# Redesigning a minibinder for a Caenispirillum response regulator

The target was a two-component system response regulator from Caenispirillum.

Target sequence: MNAQPLFLLVEDNRDDAELTREALKEADPRVTLEWARDGEECLEYLRGDKPEPDLILLDLNMPRMDGREALREIKGNEAWRHIPVVILTTSEAEADVMESYRHFANAYMVKPITIDDLIDIMTQLSTFWLNSFLRRPAAI

Starting binder sequence: MLSEEKIRRRIREFGMLFELLFSTFVDQVEYMISRGASEEAIREVYREFRAQYEELEEAFLEFLRENL

The two are predicted to dock like this:
Amino acid sequence: MNAQPLFLLVEDNRDDAELTREALKEADPRVTLEWARDGEECLEYLRGDKPEPDLILLDLNMPRMDGREALREIKGNEAWRHIPVVILTTSEAEADVMESYRHFANAYMVKPITIDDLIDIMTQLSTFWLNSFLRRPAAI
Amino acid sequence: MLSEEKIRRRIREFGMLFELLFSTFVDQVEYMISRGASEEAIREVYREFRAQYEELEEAFLEFLRENL
Repeated sequence: MNAQPLFLLVEDNRDDAELTREALKEADPRVTLEWARDGEECLEYLRGDKPEPDLILLDLNMPRMDGREALREIKGNEAWRHIPVVILTTSEAEADVMESYRHFANAYMVKPITIDDLIDIMTQLSTFWLNSFLRRPAAI
Repeated sequence: MLSEEKIRRRIREFGMLFELLFSTFVDQVEYMISRGASEEAIREVYREFRAQYEELEEAFLEFLRENL
């Protein structure tokens, strides 16, 4: 039984989360977006009975440090470390400061400012996933 | 048609997609090894990784041709 593609967004700002949902719906309506407001909700999601995400979008541009703690927990857990994590940052300068977290995340990107640019990158991410081995669940 | 700023952003986004591809391939193979996957199963994932890399490479090269 094929699972519907699922991204998990970790973002404390409701407006940014809703914008991302709208962009993803425009880019590829087949992809479900689940939303966690912080790192603790992200870990609760992973511990729960909900479907495993195909990709985690982790916004570290939050006032709290728990996003960084969640990233360490995900990549330190044998059950979860295979889940790809893309860090969202607000600028190239912030990306340079986040260099130390590259060892834990799979990639990072600068959050686009406009809805059109956000749709573009969501299209790239969903196209990449739907045509890749990364979309497939673990072999049974 | 695209501004220089937008072209540079798109190049960085391609860079992110390549990074995601390589790091996720490593994570997937390590996960499969931890689960006792056979060499043949890992070779199949490798073939899919190669196909995806070629697809992303072609998309990147096409972007360069259209914008530079």

All structures and binding outcomes here were computed from models of the interface, not measured.

1. The model suggested that L20Y left affinity far lower than in the starting design, which remained the baseline, the best design so far. Leu20, on the binder's first helix, had rested against the target's Val86, but with tyrosine there was no reliable bound structure. A larger ring with a polar tip probably fitted this hydrophobic spot poorly.

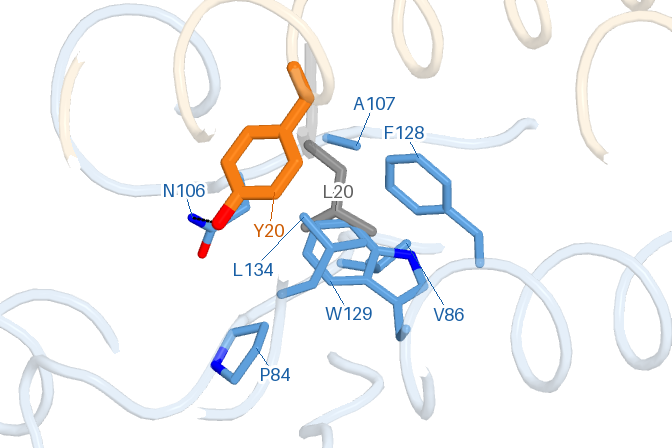
L20Y, with the old side chain gray, the new one orange, and target residues including Val86, Phe128 and Trp129 blue. Throughout, dashed lines are the polar contacts of just the one model drawn; the description keeps to bonds found in a majority of the models.

2. The takeaway for R10S+R12H+L20W+S23H was that predicted binding deteriorated sharply. The binder could no longer be placed with confidence. Its Ser23 had hydrogen-bonded to the target's Asn106, one helical turn from where Leu20 met the target's Val86. Enlarging both may have crowded that face, although no replacement was tested alone.

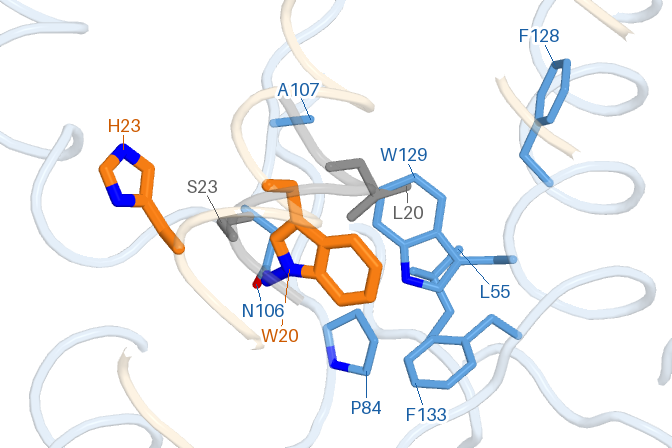
L20W and S23H near the target's Leu55, Asn106 and Trp129.

3. When R12M was introduced, predicted binding was essentially unchanged, and the baseline stood. Neither arginine nor methionine at this first-helix position kept a steady hold on the target, which may be why removing the charge mattered so little.

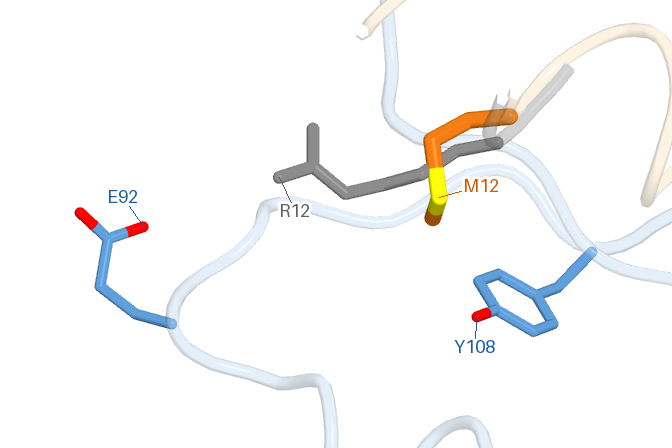
R12M with the target's Glu92 and Tyr108.

4. According to the prediction, the M16H variant bound worse than the baseline. The binder's Met16 had nestled among the target's Ala107, Met109, Ile121 and Leu125, while histidine gave no trustworthy complex. This greasy patch probably suited a flexible, nonpolar chain better than a rigid, polar ring.

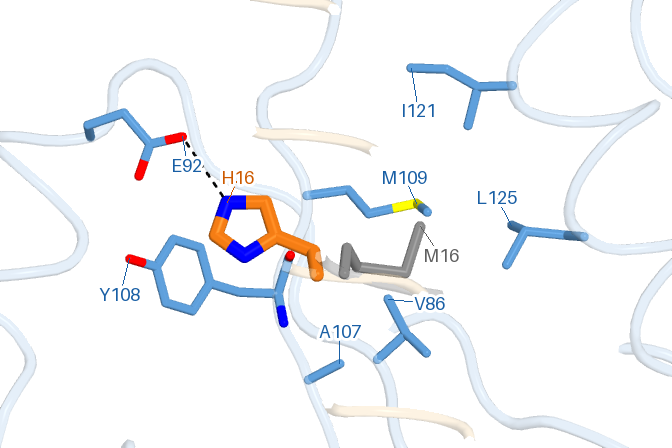
M16H among the target's Ala107, Met109, Ile121 and Leu125.

5. Adding R9Q+L21I was expected to make little difference to binding, and the pair was dropped. Gln9 gave up arginine's salt bridge to the target's Asp117. Ile21 leaned on the target's Phe128, where leucine had only grazed Phe133, and the binder's Phe25 lost its own contact with Phe133. Gains and losses may have cancelled, or each may have been minor.

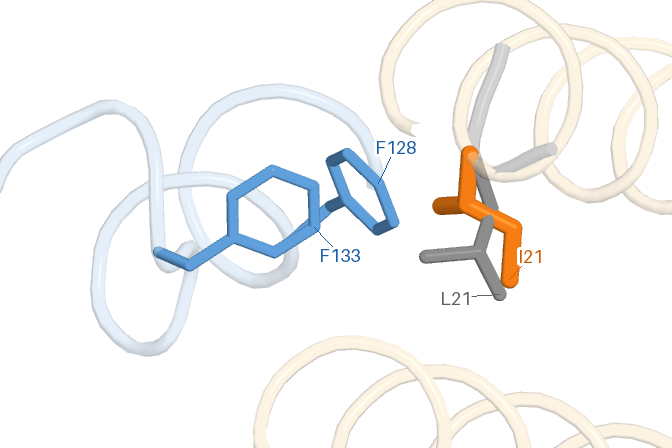
L21I beside the target's Phe128 and Phe133.

6. Basically, R9V+F14Y left predicted binding where it was, so the baseline stayed. Valine lost Arg9's contact with the target's Asp117, and Tyr14 only brushed the target's Gln124, as phenylalanine had. Once again the salt bridge from position 9 looked dispensable.

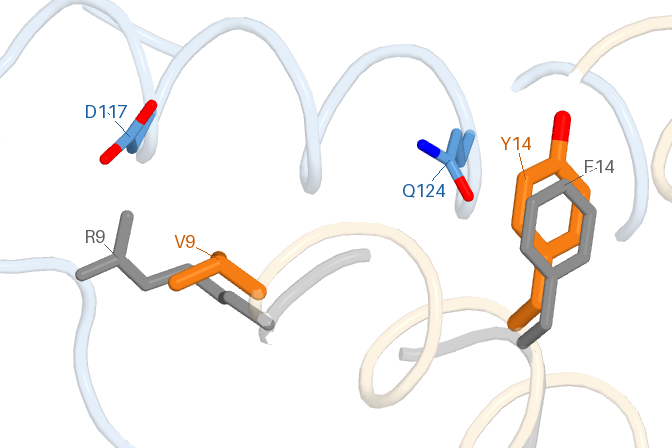
R9V and F14Y with the target's Asp117 and Gln124.

7. The model suggested that E48Q left affinity about the same, and it was not kept. At this spot on the binder's second helix, glutamate and glutamine both lay against the target's Phe133. Their shapes are similar, so the contact apparently did not depend on charge.

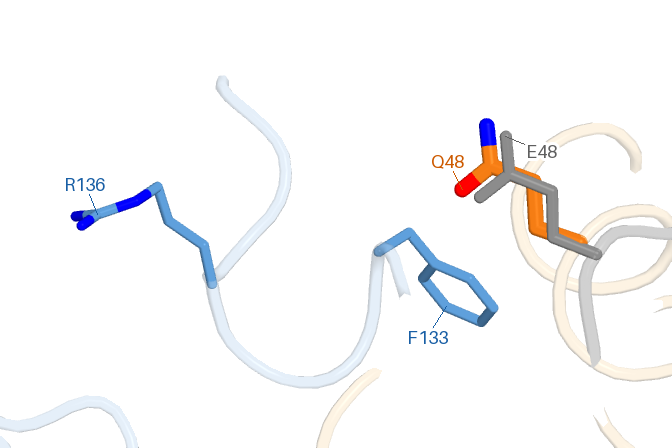
E48Q next to the target's Phe133 and Arg136.

8. For K6R+E13K+Q52L+E55D, the takeaway was that modelled binding deteriorated. Arg6 lost lysine's salt bridge to the target's Asp117, while Lys13 gained one to the target's Asp120. Leu52 touched the target's Phe133 and Leu134 but could not make glutamine's hydrogen bond to the backbone of Phe128. That loss was one plausible cause among these combined changes.

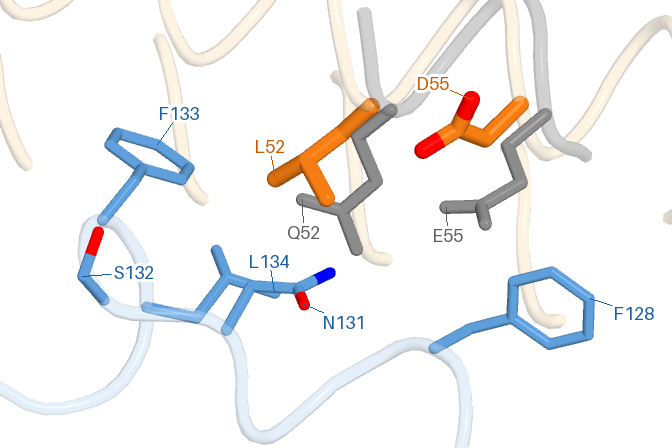
Q52L and E55D near the target's Phe128, Ser132, Phe133 and Leu134.

9. When R12N+E19R was introduced, computed binding hardly moved, and neither replacement was retained. The binder's Glu19 had formed a salt bridge with the target's Arg102, whereas arginine merely skimmed Asn106, Ala107 and Tyr108 on the target. Position 12 still had no steady partner. Here was another charge pair the design could seemingly spare.

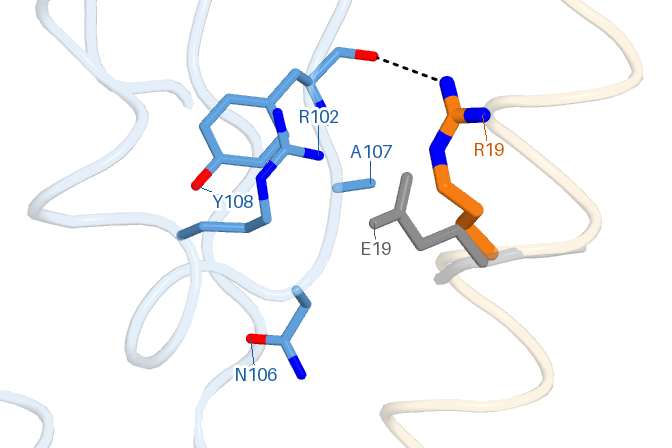
E19R with the target's Arg102, Asn106, Ala107 and Tyr108.

10. According to the prediction, the E48P variant bound better, and it became the new baseline. Proline kept the contact with the target's Phe133 and added Arg136. The binder's Leu21 and Thr24 also settled against Phe133, and its Met32 reached the target's Ile140. Proline constrains the backbone and can bend a helix, so it may have adjusted how both helices met the target's C-terminal loop.

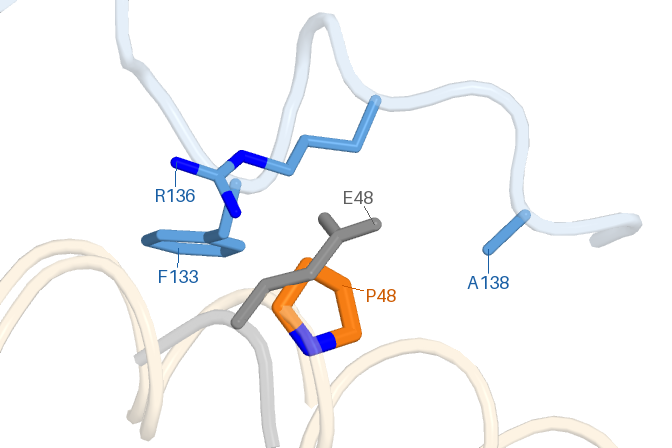
E48P beside the target's Phe133, Arg136 and Ala138.

11. Adding T24H+E30D was expected to make binding weaker. His24 touched the target's Pro84 and Trp129 and hydrogen-bonded to its Leu134 backbone, but binder positions 21, 24 and 28 all let go of the target's Phe133. The shorter Asp30 also lost glutamate's salt bridge to the target's Arg81. Either replacement could have been responsible.

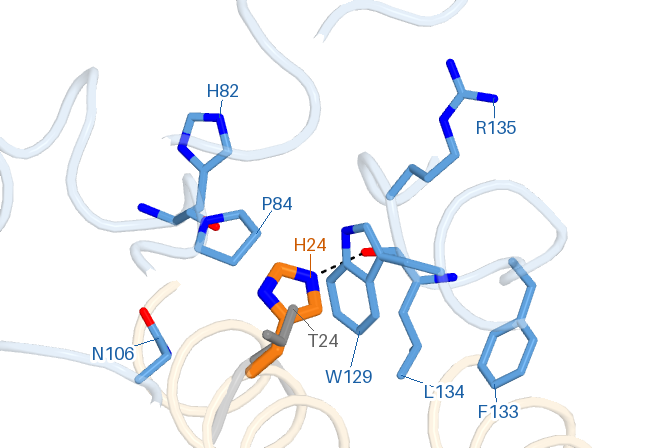
T24H among the target's Pro84, Trp129, Phe133 and Leu134.

12. The takeaway for R10E+L21Q+S34L+Q52E was a steep fall in predicted binding, with no dependable bound structure. In the baseline, Arg10 had paired with the target's Asp120, Leu21 had lain against its Phe128 and Phe133, and Gln52 had hydrogen-bonded to their backbones. Charge repulsion, a lost nonpolar contact and a missing hydrogen-bond donor were all possible causes.

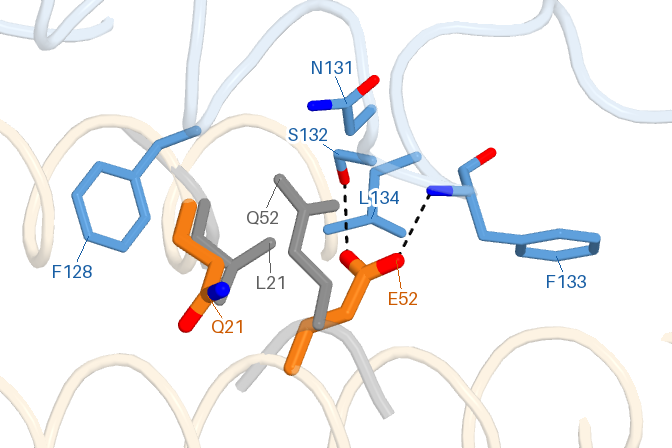
Q52E and L21Q near the target's Phe128, Ser132 and Phe133.

13. When L20Y+D27S+E30Q+E44S entered the baseline, predicted binding was greatly weakened and the binder's placement became uncertain. Its Leu20 had been surrounded by the target's Val86, Ala107, Phe128 and Trp129, and tyrosine alone had already been damaging there. Removing the binder's Asp27 and Glu30, partners of the target's Lys75 and Arg81, may have added to the cost.

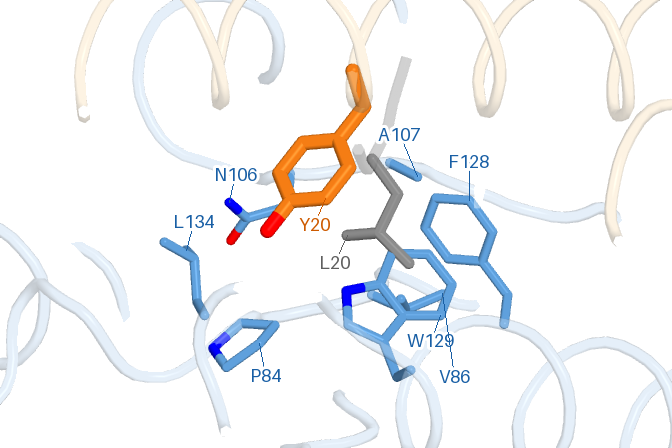
L20Y among the target's Val86, Ala107, Phe128 and Trp129.

14. According to the prediction, the R9I+M16R+E19K+L21Q variant bound far worse than the baseline. No convincing complex emerged. Arg16 put a charge where methionine had met the target's Ala107, Met109 and Ile121, and Gln21 put an amide where leucine had met aromatic rings. Both were likely mismatches, though their effects could not be separated.

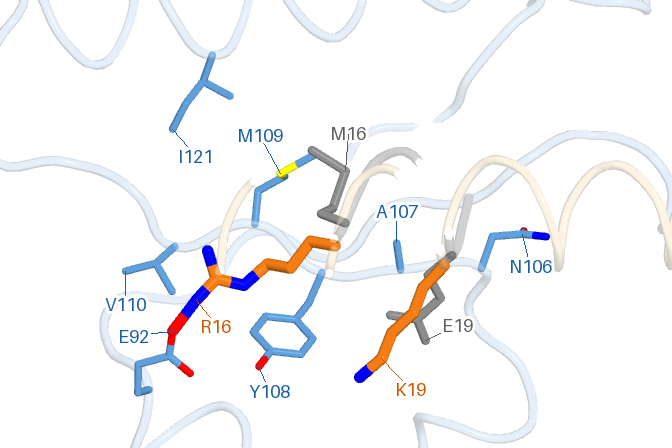
M16R and E19K near the target's Ala107, Met109 and Ile121.

15. Adding S23T+V45L was expected to make binding tighter, and both joined E48P in the baseline. Thr23 preserved serine's hydrogen bonds to the target's Asn106, and Leu45, like valine, sat against the target's Phe133. Slightly larger side chains may have filled space better, but the contacts did not explain the gain, and the binder's Met32 even lost touch with the target's Ile140.

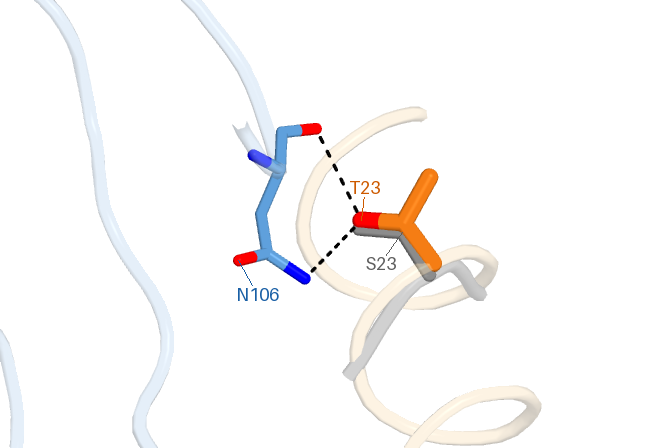
S23T beside the target's Asn106.

16. Basically, R12K+T24H pushed predicted binding far downward. Lys12 found a salt bridge with the target's Glu92, and His24 hydrogen-bonded to the target backbone at His82 and Leu134. However, position 24 left the target's Phe133, and the binder's Leu17 and Leu20 came off the target's Phe128. The new polar contacts perhaps failed to repay the lost aromatic packing.

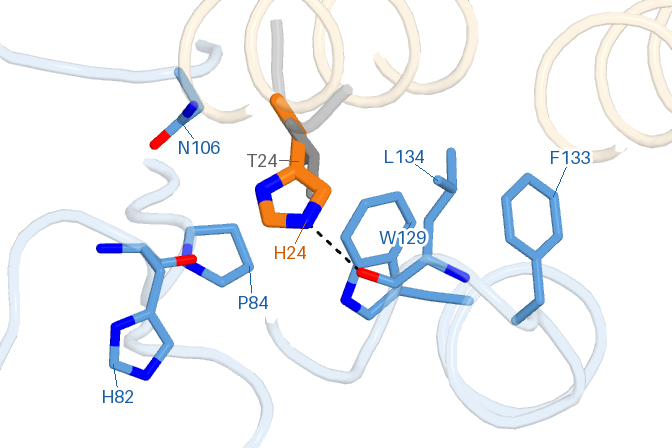
T24H with the target's His82, Pro84, Trp129 and Leu134.

17. The model suggested that E30M+L45Y left affinity lower than before. Met30 could not keep the salt bridge to the target's Arg81. Tyr45 spread across the target's Phe133, Leu134 and Ala138, while the binder's Leu21 and Thr24 lost Phe133. The missing charge, a loop displaced by the larger ring, or both could have hurt.

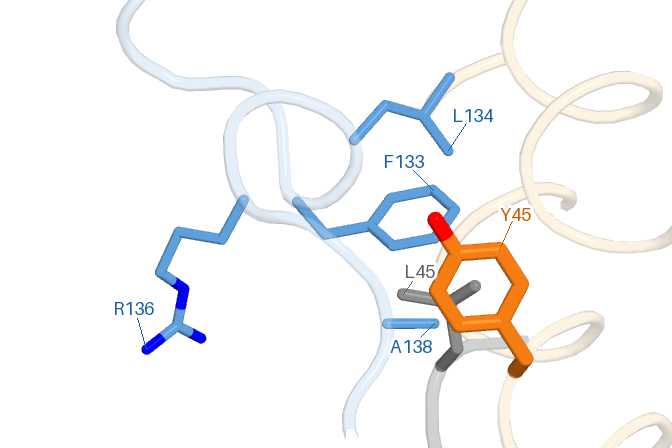
L45Y near the target's Phe133, Leu134 and Ala138.

18. The takeaway for E13T+T24H+Q28L+Y31D was that predicted binding improved, and all four entered the baseline. Thr13 met the target's Gln124 instead of Ile121, and His24 lay against the target's Pro84, Trp129 and Leu134. Leu28 added contact with the target's Arg136, with which Asp31 formed a salt bridge. His24 had appeared in two losing variants, so either its new neighbors suited it or they outweighed its cost.

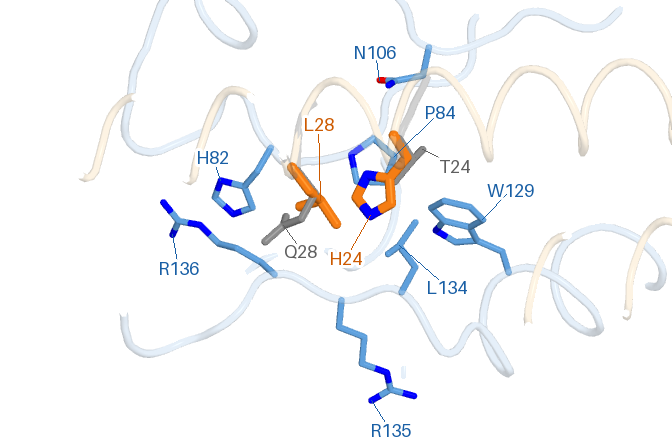
T24H and Q28L among the target's Pro84, Trp129, Leu134 and Arg136.

19. When M32W+A37W+Q52E+E55W was introduced, predicted binding was much weaker. Trp32 kept methionine's contact with the target's Pro137, Trp37 in the binder's loop found no steady partner, and Trp55 reached the target's Thr127 and Phe128. Glu52 lost glutamine's hydrogen bonds to the target's Phe128, Ser132 and Phe133. A carboxylate cannot donate to backbone carbonyls, making Q52E a likely but unproven contributor.

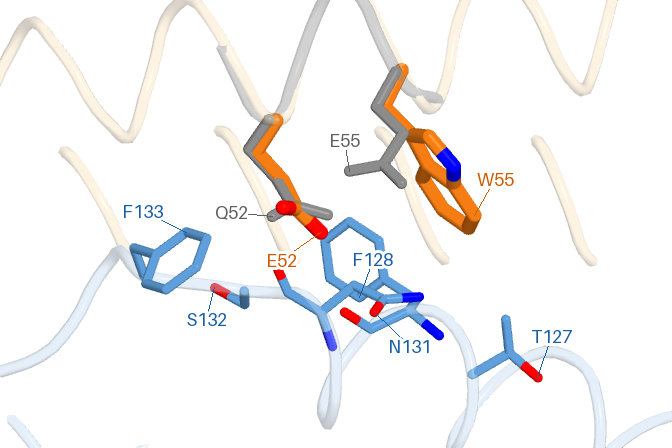
Q52E and E55W near the target's Thr127, Phe128, Ser132 and Phe133.

The best design was variant 18, carrying E13T+S23T+T24H+Q28L+Y31D+V45L+E48P. It was predicted to bind far better than the starting design, with a confidently modelled interface.

Final binder sequence: MLSEEKIRRRIRTFGMLFELLFTHFVDLVEDMISRGASEEAIRELYRPFRAQYEELEEAFLEFLRENL

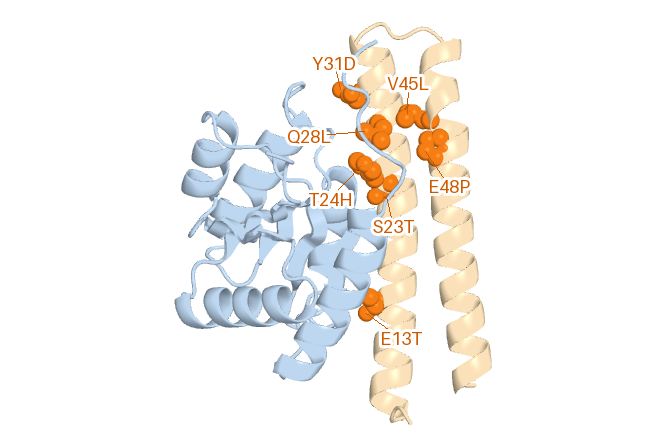
The final complex, with the target pale blue, the binder pale orange and side chains that differ from the start as orange spheres.

Overall, the predictions favored a nonpolar core on the binder's first helix. In the final design, Met16 lay on the target's Ala107 and Met109, Leu17 on its Leu125 and Phe128, and Leu20 on its Leu55, Val86 and Trp129. Polar anchors flanked this core: a small hydroxyl side chain at 23 for the target's Asn106, aspartate at 27 for its Lys75, and glutamine at 52 for its backbone at Phe128 and Phe133.

Along the target's C-terminal loop, the predictions favored proline at binder position 48, the only replacement that helped when tested alone. Leu45 arrived with Thr23, and His24, Leu28 and Asp31 with Thr13, so these were supported only as groups.

The clearest things to avoid were a bulky aromatic at binder position 20 and a polar side chain at 16. Every variant that replaced the binder's Gln52 or Glu30, or made its Leu21 polar, also lost ground, though always alongside other replacements. Binder positions 9, 12 and 19 appeared more forgiving, and an extra salt bridge was no guarantee of better predicted binding.